# Shaping a nanobody against a desulfoferrodoxin homolog

Target, a desulfoferrodoxin homolog: MTEVMQVYKCMVCGNIVEVVHAGRGQLVCCGQPMKLMEVKTTDEGKEKHVPVIEREGNKVYVKVGSVAHPMEEQHYIEWIEVIDDGCVHRKQLKPGDEPKAEFTVMSDRVSARAYCNIHGLWQSG

Starting nanobody: QVQLVESGGGLVQAGGSLRLSCAASGRTESVFLTGWFRQAPGKERESVAAIDSDGDYTHYADSVKGRFTISRDNSKNTVYLQMNSLKPEDTAVYYCAARAYPGGGGPRLSDYWGQGTQVTVSS

Structure prediction before any mutation:
Amino acid sequence: MTEVMQVYKCMVCGNIVEVVHAGRGQLVCCGQPMKLMEVKTTDEGKEKHVPVIEREGNKVYVKVGSVAHPMEEQHYIEWIEVIDDGCVHRKQLKPGDEPKAEFTVMSDRVSARAYCNIHGLWQSG
Amino acid sequence: QVQLVESGGGLVQAGGSLRLSCAASGRTESVFLTGWFRQAPGKERESVAAIDSDGDYTHYADSVKGRFTISRDNSKNTVYLQMNSLKPEDTAVYYCAARAYPGGGGPRLSDYWGQGTQVTVSS
């Protein structure tokens, strides 16, 4: 059974998907079950991975993390997203970009996630 | 670069057990999956078992489920394949392989292979 917003990775080909509609089935890619990328918040490395949110009115600024994450060819943040009540805002990043994103939001409460190609999925509190 | 060294192969009678080891060295931090493949004479190489870097994900070929167990010891950068209830059909060269993201932001993956270790199961 899946849940909305879950991130799954194929351990064979590297495809990554995000669930937008939950179902009872198991996700399969390349002939085997996909791995659920569990969200991390307090694990080792949190200072470079947990997104930090700063808000100015309806603008949200996210940096990853309180200590800037490397943005190198072999080790970088692939995307930053903000969850804003029914909306998901996502910025794709590439090596050489700063590990930051800016979004315009509608709700008072938001959360953010960042995905590191080496260390997986991380979320703000 | 990742280097993989297999050990633990040999000759064993049917019904017996062996444990294969795969020691990894070099730049192992980008490895996200390590596994075992095998190739019998006259056959194509096939996947046997795989384990991810934190040990949470495992996968087994149907032909070995219930008999083989993959595990890891991250303090030694080593992945193990415990092979129980061996059959003559398990005779093959067993290869350790590691899959890594090489960087660059794309879907490209790098695969690294060991030299292989012979497992022979006599009837």

The target site consisted mostly of loops. It offered nonpolar side chains (Met11, Val12, Cys13, Ile118), positive charges (Lys9, Lys35, Lys40), polar groups at Gln32 and the Pro33 backbone, and an acidic stretch from Glu72 to Tyr76. Residues are numbered sequentially along each chain, not by an antibody scheme.

Nothing was assayed: all structures and effects on binding were predicted by a model. Each step was made on the best design so far, called the working design, and compared with it. The starting nanobody could not be placed reliably on the target.

## CDR2 and CDR3

The first step, S53N/L109I, produced essentially no change in predicted binding. In CDR2, Asn53 formed a hydrogen bond to the backbone of target Ile118, while Ile109 in CDR3 rested against target Cys13. These plausible contacts brought no clear advantage, and the start offered no dependable pose for comparison. The starting sequence remained the working design.

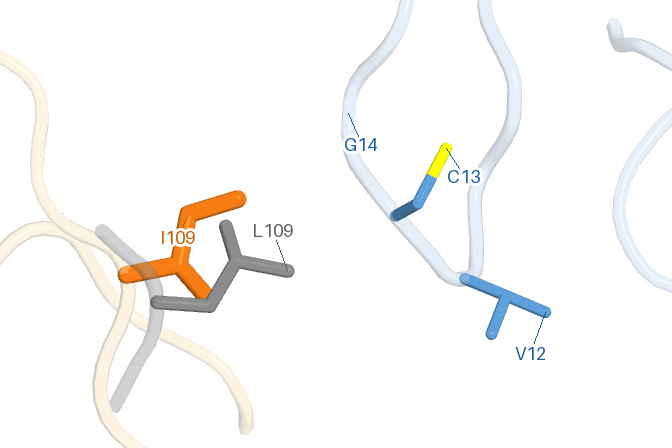
L109I beside target Val12, Cys13 and Gly14, with the old side chain gray, the new one orange and the target residues blue. Each close-up shows one of several predicted models, with close polar atoms joined by dashes; some don't hold up in repeat predictions, and the text doesn't count them.

H59S/Y101M was predicted to make the binder stick less tightly. It removed an aromatic ring from each of CDR2 and CDR3. Neither version had a well-defined pose, so no particular contact explained the decline, and the pair was dropped.

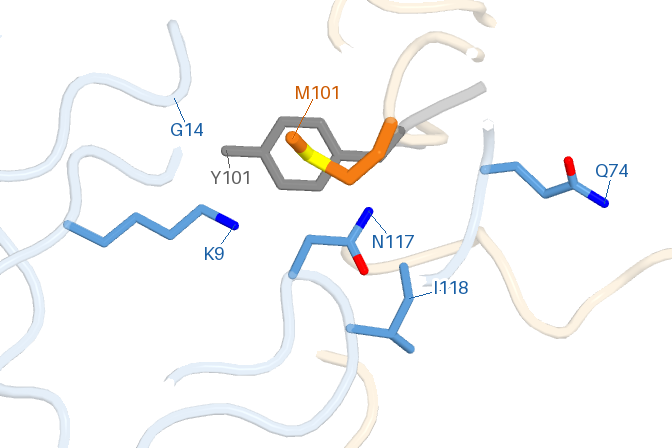
Y101M with target Lys9, Gln74, Asn117 and Ile118.

P102V/P107R, both in CDR3, was favorable for predicted binding. The nanobody now adopted a defined pose, although Val102 only grazed target Gln74 and Arg107 had no lasting partner. Proline restricts the backbone, so the gain may have come from letting the loop take a different shape. Both substitutions entered the working design.

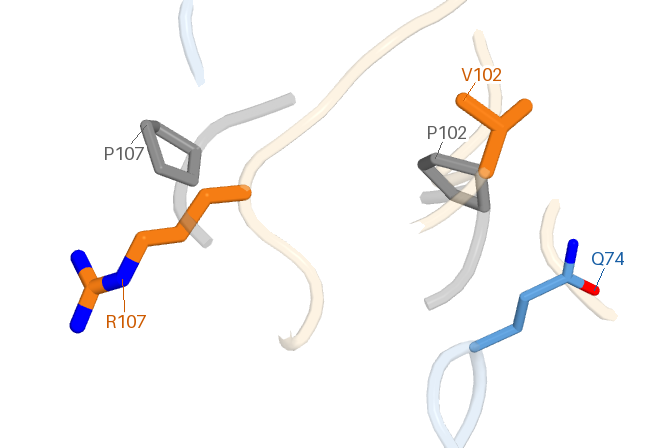
P102V/P107R with target Gln74.

## Around target Gln32 and Lys35

Swapping in H59S alone left a weaker binder in the model. His59 in CDR2 had lain against target Gln32, which the shorter serine hardly reached. The ring probably supplied useful contact area, and histidine was kept.

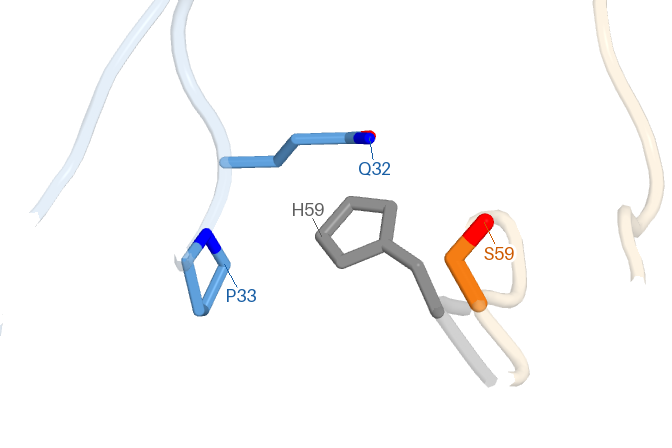
H59S with target Gln32 and Pro33.

Once Y57S was made, the predicted interaction was severely undermined. Tyr57 in CDR2 had packed against target Met11 and Lys35 and hydrogen-bonded to target Gln32 and the Pro33 backbone. With serine, the pose became uncertain. Serine also carries a hydroxyl, but it presumably lacked both the reach and the broad ring that suited the flexible methionine and lysine chains. Tyr57 stayed.

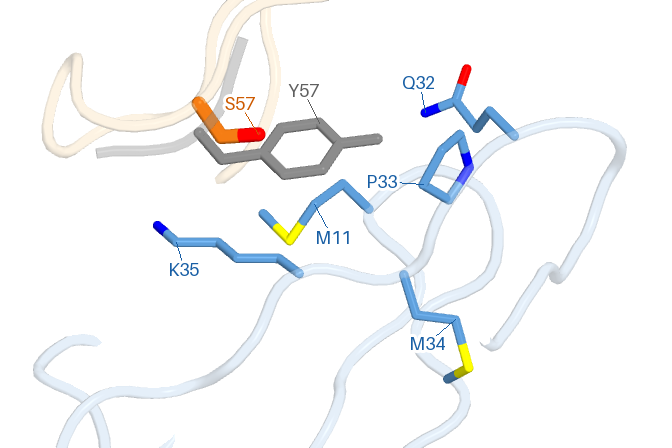
Y57S with target Met11, Gln32, Pro33 and Lys35.

## The acidic loop and the lysines

For V102P/G106S in CDR3, the computed change in binding was a decrease. Val102 had brushed target Gln74, and Gly106 had lightly touched target Glu73 and Tyr76. The variant could not be positioned reliably. Such faint contacts explained little, but restoring a proline and removing a glycine both limit backbone freedom, so loop shape was a possible cause. Neither was kept.

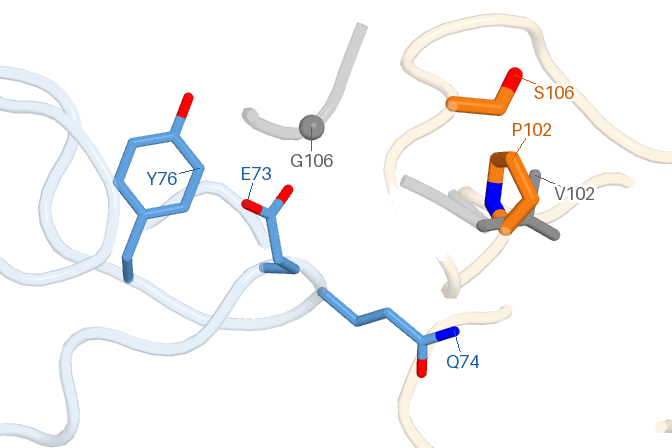
V102P/G106S laid onto the earlier design's pose, with target Glu73, Gln74 and Tyr76.

With E29D/D56S, the binder was expected to hold on about as tightly as before. In CDR1, Glu29 had skimmed target Ile118, whereas Asp29 sat near the like charge of target Glu72. In CDR2, Ser56 replaced the marginal contact of Asp56 with a hydrogen bond to the same target residue, Lys35. The effects may have cancelled, or both may have been small. The working design was unchanged.

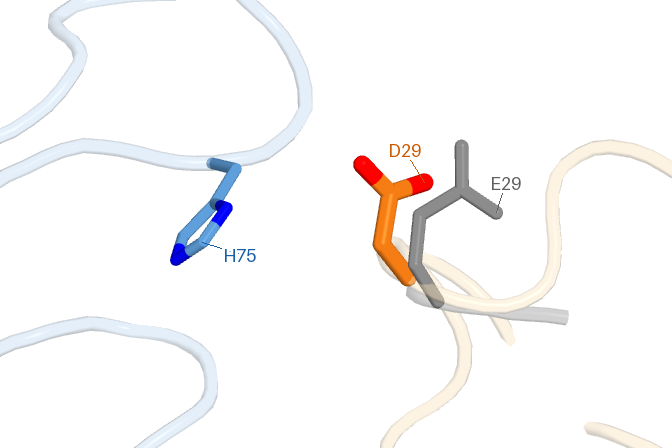
E29D with target His75.

Y57K/Y101T was strongly unfavorable for modelled binding. Tyr57 had made its CDR2 contacts, and Tyr101 in CDR3 had hydrogen-bonded to target Lys9 and leaned on target Asn117 and Ile118. No dependable pose survived their replacement. Losing two rings and putting a positive charge near target Lys35 could all have contributed, and the pair was discarded.

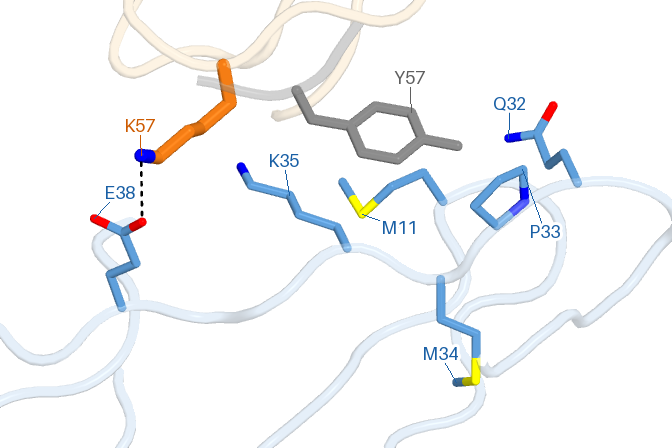
Y57K with target Met11, Gln32, Pro33, Lys35 and Glu38.

Swapping in R107G/S110A gave a binder predicted to be about equally good. Neither CDR3 position held a persistent target contact before or after. Elsewhere, Tyr101 lost its packing against target Ile118, and Gly105 lost its backbone hydrogen bond to target Tyr76, with no evident net cost. The arginine therefore seemed dispensable in this combination, but the pair offered no gain and was not adopted.

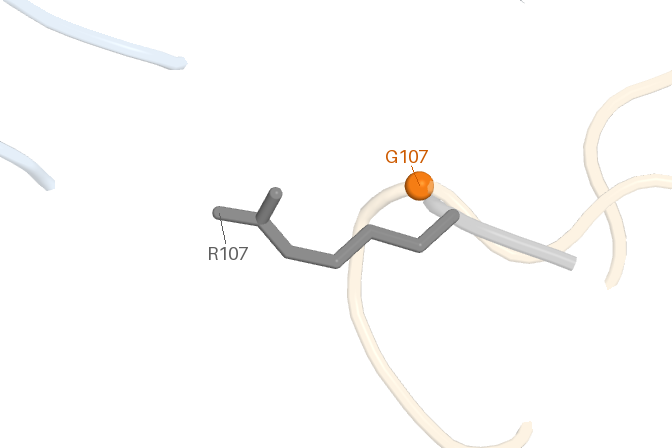
R107G, with no target residue near enough to be drawn.

Once D54Y/R99Y was introduced, the computed interaction was greatly weakened. Asp54 in CDR2 had formed salt bridges with target Lys35 and Lys40, and Arg99 in CDR3 had hydrogen-bonded to the backbone of target Val12. The variant had no settled placement. Neutral, bulky tyrosines probably could not replace these interactions, although the step did not separate the two losses. Both charged residues were retained.

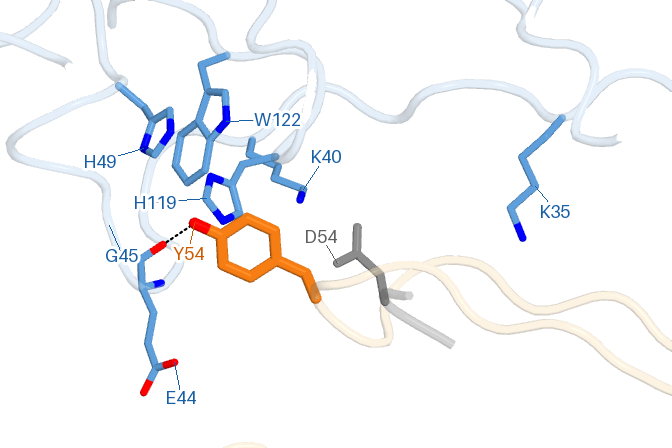
D54Y with target residues including Lys35, Lys40, His49 and Trp122.

For D52E/G105E, the predicted change was a large decrease in binding. Asp52 in CDR2 had packed against target Lys35 and formed a salt bridge with it, while the backbone of Gly105 in CDR3 had hydrogen-bonded to target Glu73 and Tyr76. Afterwards the pose was unresolved. Glu52 kept the charge but may have been too long, and Glu105 may have strained the loop or been repelled by target Glu73. Neither was carried forward.

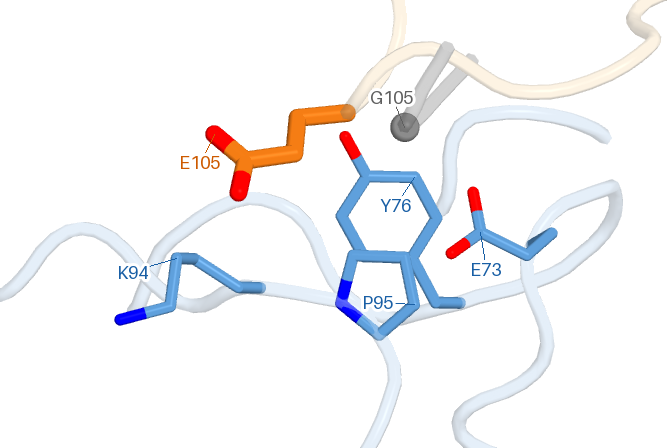
G105E with target Glu73, Tyr76, Lys94 and Pro95.

Put simply, V102N/S110A made the binder stick far less tightly in the model. In CDR3, Val102 had only just reached target Gln74 and Ser110 had no stable partner, so lost contacts did not explain why the pose became unreliable. S110A had been tolerated alongside R107G, which cast suspicion on the polar Asn102 without isolating it. The pair was set aside.

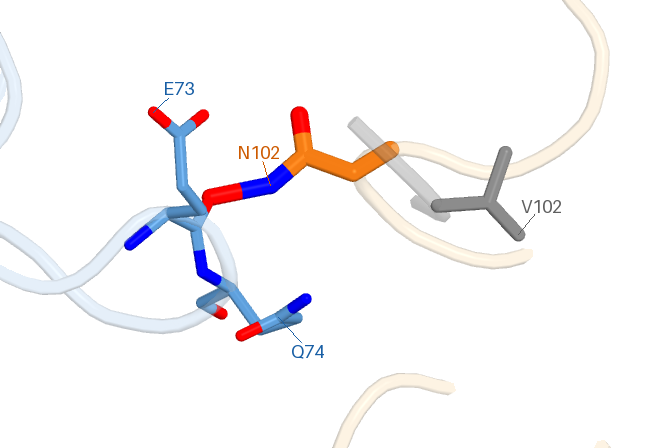
V102N with target Glu73 and Gln74.

## CDR1 and the nonpolar surface

E29D/S30I, both in CDR1, was favorable for computed binding. Asp29 made the same glancing contact with target Ile118 as Glu29 had, and Ile30 packed against target Gln74 as Ser30 had. The larger isoleucine may have covered more of the glutamine's carbon chain, but neither substitution was tested alone. Both joined the working design.

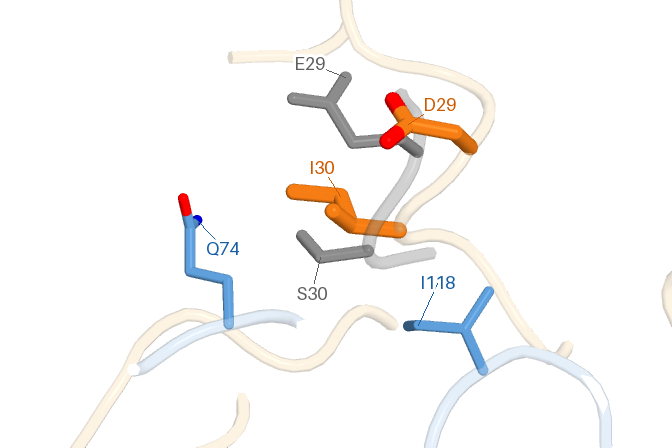
E29D/S30I with target Gln74 and Ile118.

Swapping in F32W/S53N left a stronger predicted binder. Trp32 in CDR1 lay against target Lys9 and Met11, like Phe32 but with a broader ring. In CDR2, Ser53 had lacked a consistent partner, whereas the longer Asn53 hydrogen-bonded to the backbone of target Ile118. Binder His59 also gained a hydrogen bond to target Gln32. Better packing and the added bonds may both have helped, and the pair was carried forward.

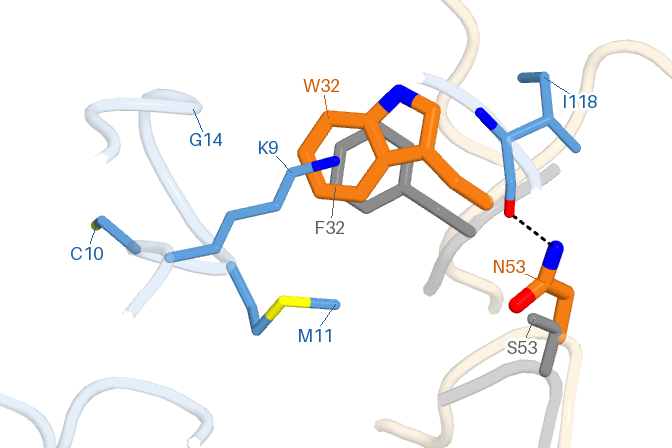
F32W/S53N with target Lys9, Met11, Gly14 and Ile118.

Once Y57F/Y101I was made, the modelled interaction was badly undermined. Phe57 preserved the packing against target Met11 and Lys35 but, lacking a hydroxyl, lost the hydrogen bonds to target Gln32 and Pro33. Ile101 still touched target Asn117 and made a backbone hydrogen bond to target Gln74, but the tyrosine's bond to target Lys9 was gone. Elsewhere, Trp32 gained contact with target Gly14, and binder Arg27 lost its salt bridge to target Glu72. Nonpolar bulk apparently could not stand in for the polar contacts of one or both tyrosines, and both were kept.

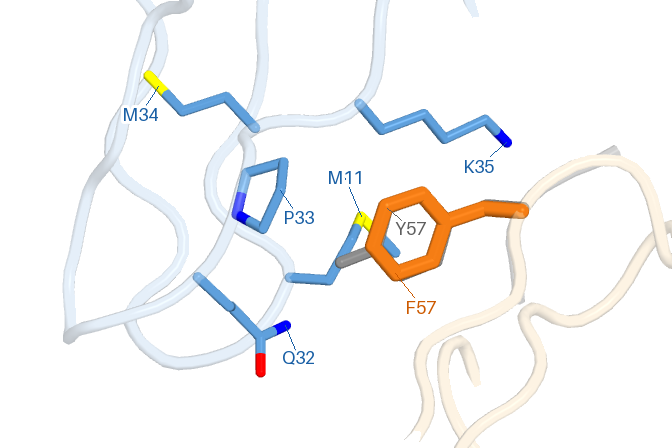
Y57F with target Met11, Gln32, Pro33 and Lys35.

For L109I alone, the predicted change in binding was an increase. Both isomers packed against target Cys13 from CDR3. Binder Arg99 gained a hydrogen bond to the backbone of target Met11, while Asp29 came near the like charge of target Glu72. Isoleucine branches closer to the backbone and may have adjusted how the loop sat. It had brought no gain with S53N in the first step, so its benefit seemed to depend on the surrounding sequence. Ile109 entered the working design.

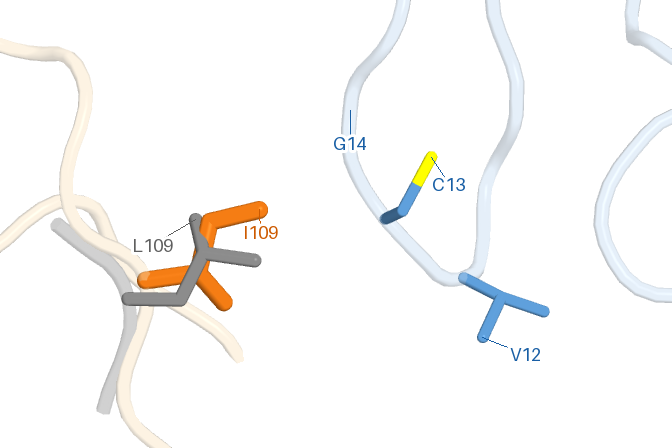
L109I with target Val12, Cys13 and Gly14.

D29E/W32F, which restored two original CDR1 residues, was predicted to make the binder stick much less tightly. Glu29 escaped the close approach to target Glu72 and grazed target Ile118. Phe32 still packed against target Lys9 and Met11 but lost the contact that Trp32 had by then made with target Ile118. Binder Tyr101 picked up packing there, while Arg27 traded its salt bridge with target Glu72 for a hydrogen bond to target Gln74. The smaller ring and lost salt bridge may have outweighed any relief of repulsion, and the pair was rejected.

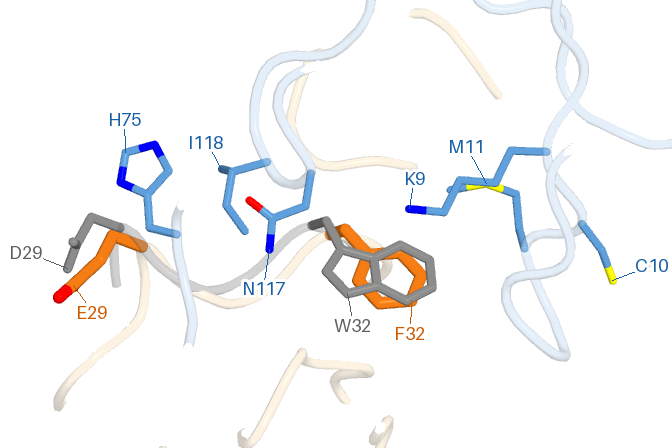
D29E/W32F with target Lys9, Met11, His75 and Ile118.

## The whole interface

The best design carried E29D/S30I/F32W/S53N/P102V/P107R/L109I. Its predicted binding was far better than that of the start, though its interface was modelled with only moderate confidence.

Final nanobody: QVQLVESGGGLVQAGGSLRLSCAASGRTDIVWLTGWFRQAPGKERESVAAIDNDGDYTHYADSVKGRFTISRDNSKNTVYLQMNSLKPEDTAVYYCAARAYVGGGGRRISDYWGQGTQVTVSS

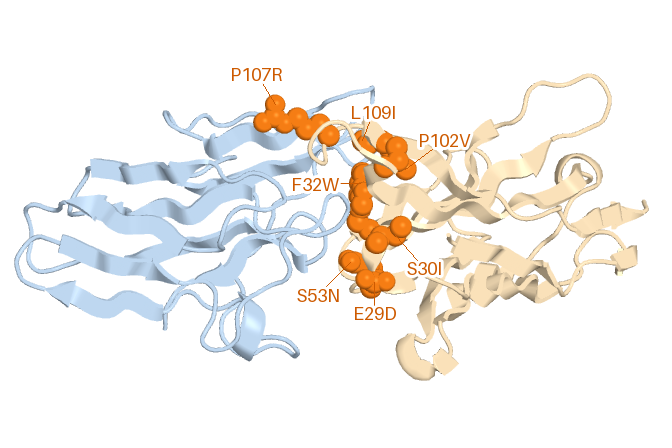
The final complex, with the target pale blue, the binder pale orange and side chains that differ from the start as orange spheres.

The predictions favored a binder whose aromatic residues also made polar contacts. Single substitutions supported Tyr57, which spanned target Met11, Gln32, Pro33 and Lys35, and His59 beside target Gln32. They also supported the branched, nonpolar Ile109 against target Cys13.

The other preferences came from paired substitutions and were less certain. The model favored short acidic side chains at binder positions 52 and 54, facing target Lys35 and, for Asp54, Lys40. It favored Trp32 across target Lys9, Met11 and Ile118, Ile30 against target Gln74, and Tyr101 by target Lys9 and Asn117. Binder Asn53 and Arg99 supplied hydrogen bonds to the target backbone. CDR3 fared best with valine at 102 and glycine at 105, next to the target's acidic loop. Binder Arg27, never itself substituted, paired with target Glu72.

The predictions argued against shrinking the aromatic residues, stripping the tyrosines of their hydrogen bonds, replacing the charged contacts with bulky neutral groups, placing proline or asparagine at binder position 102, or putting an acid at 105. Binder positions 56, 107 and 110 appeared more tolerant, though only in certain combinations.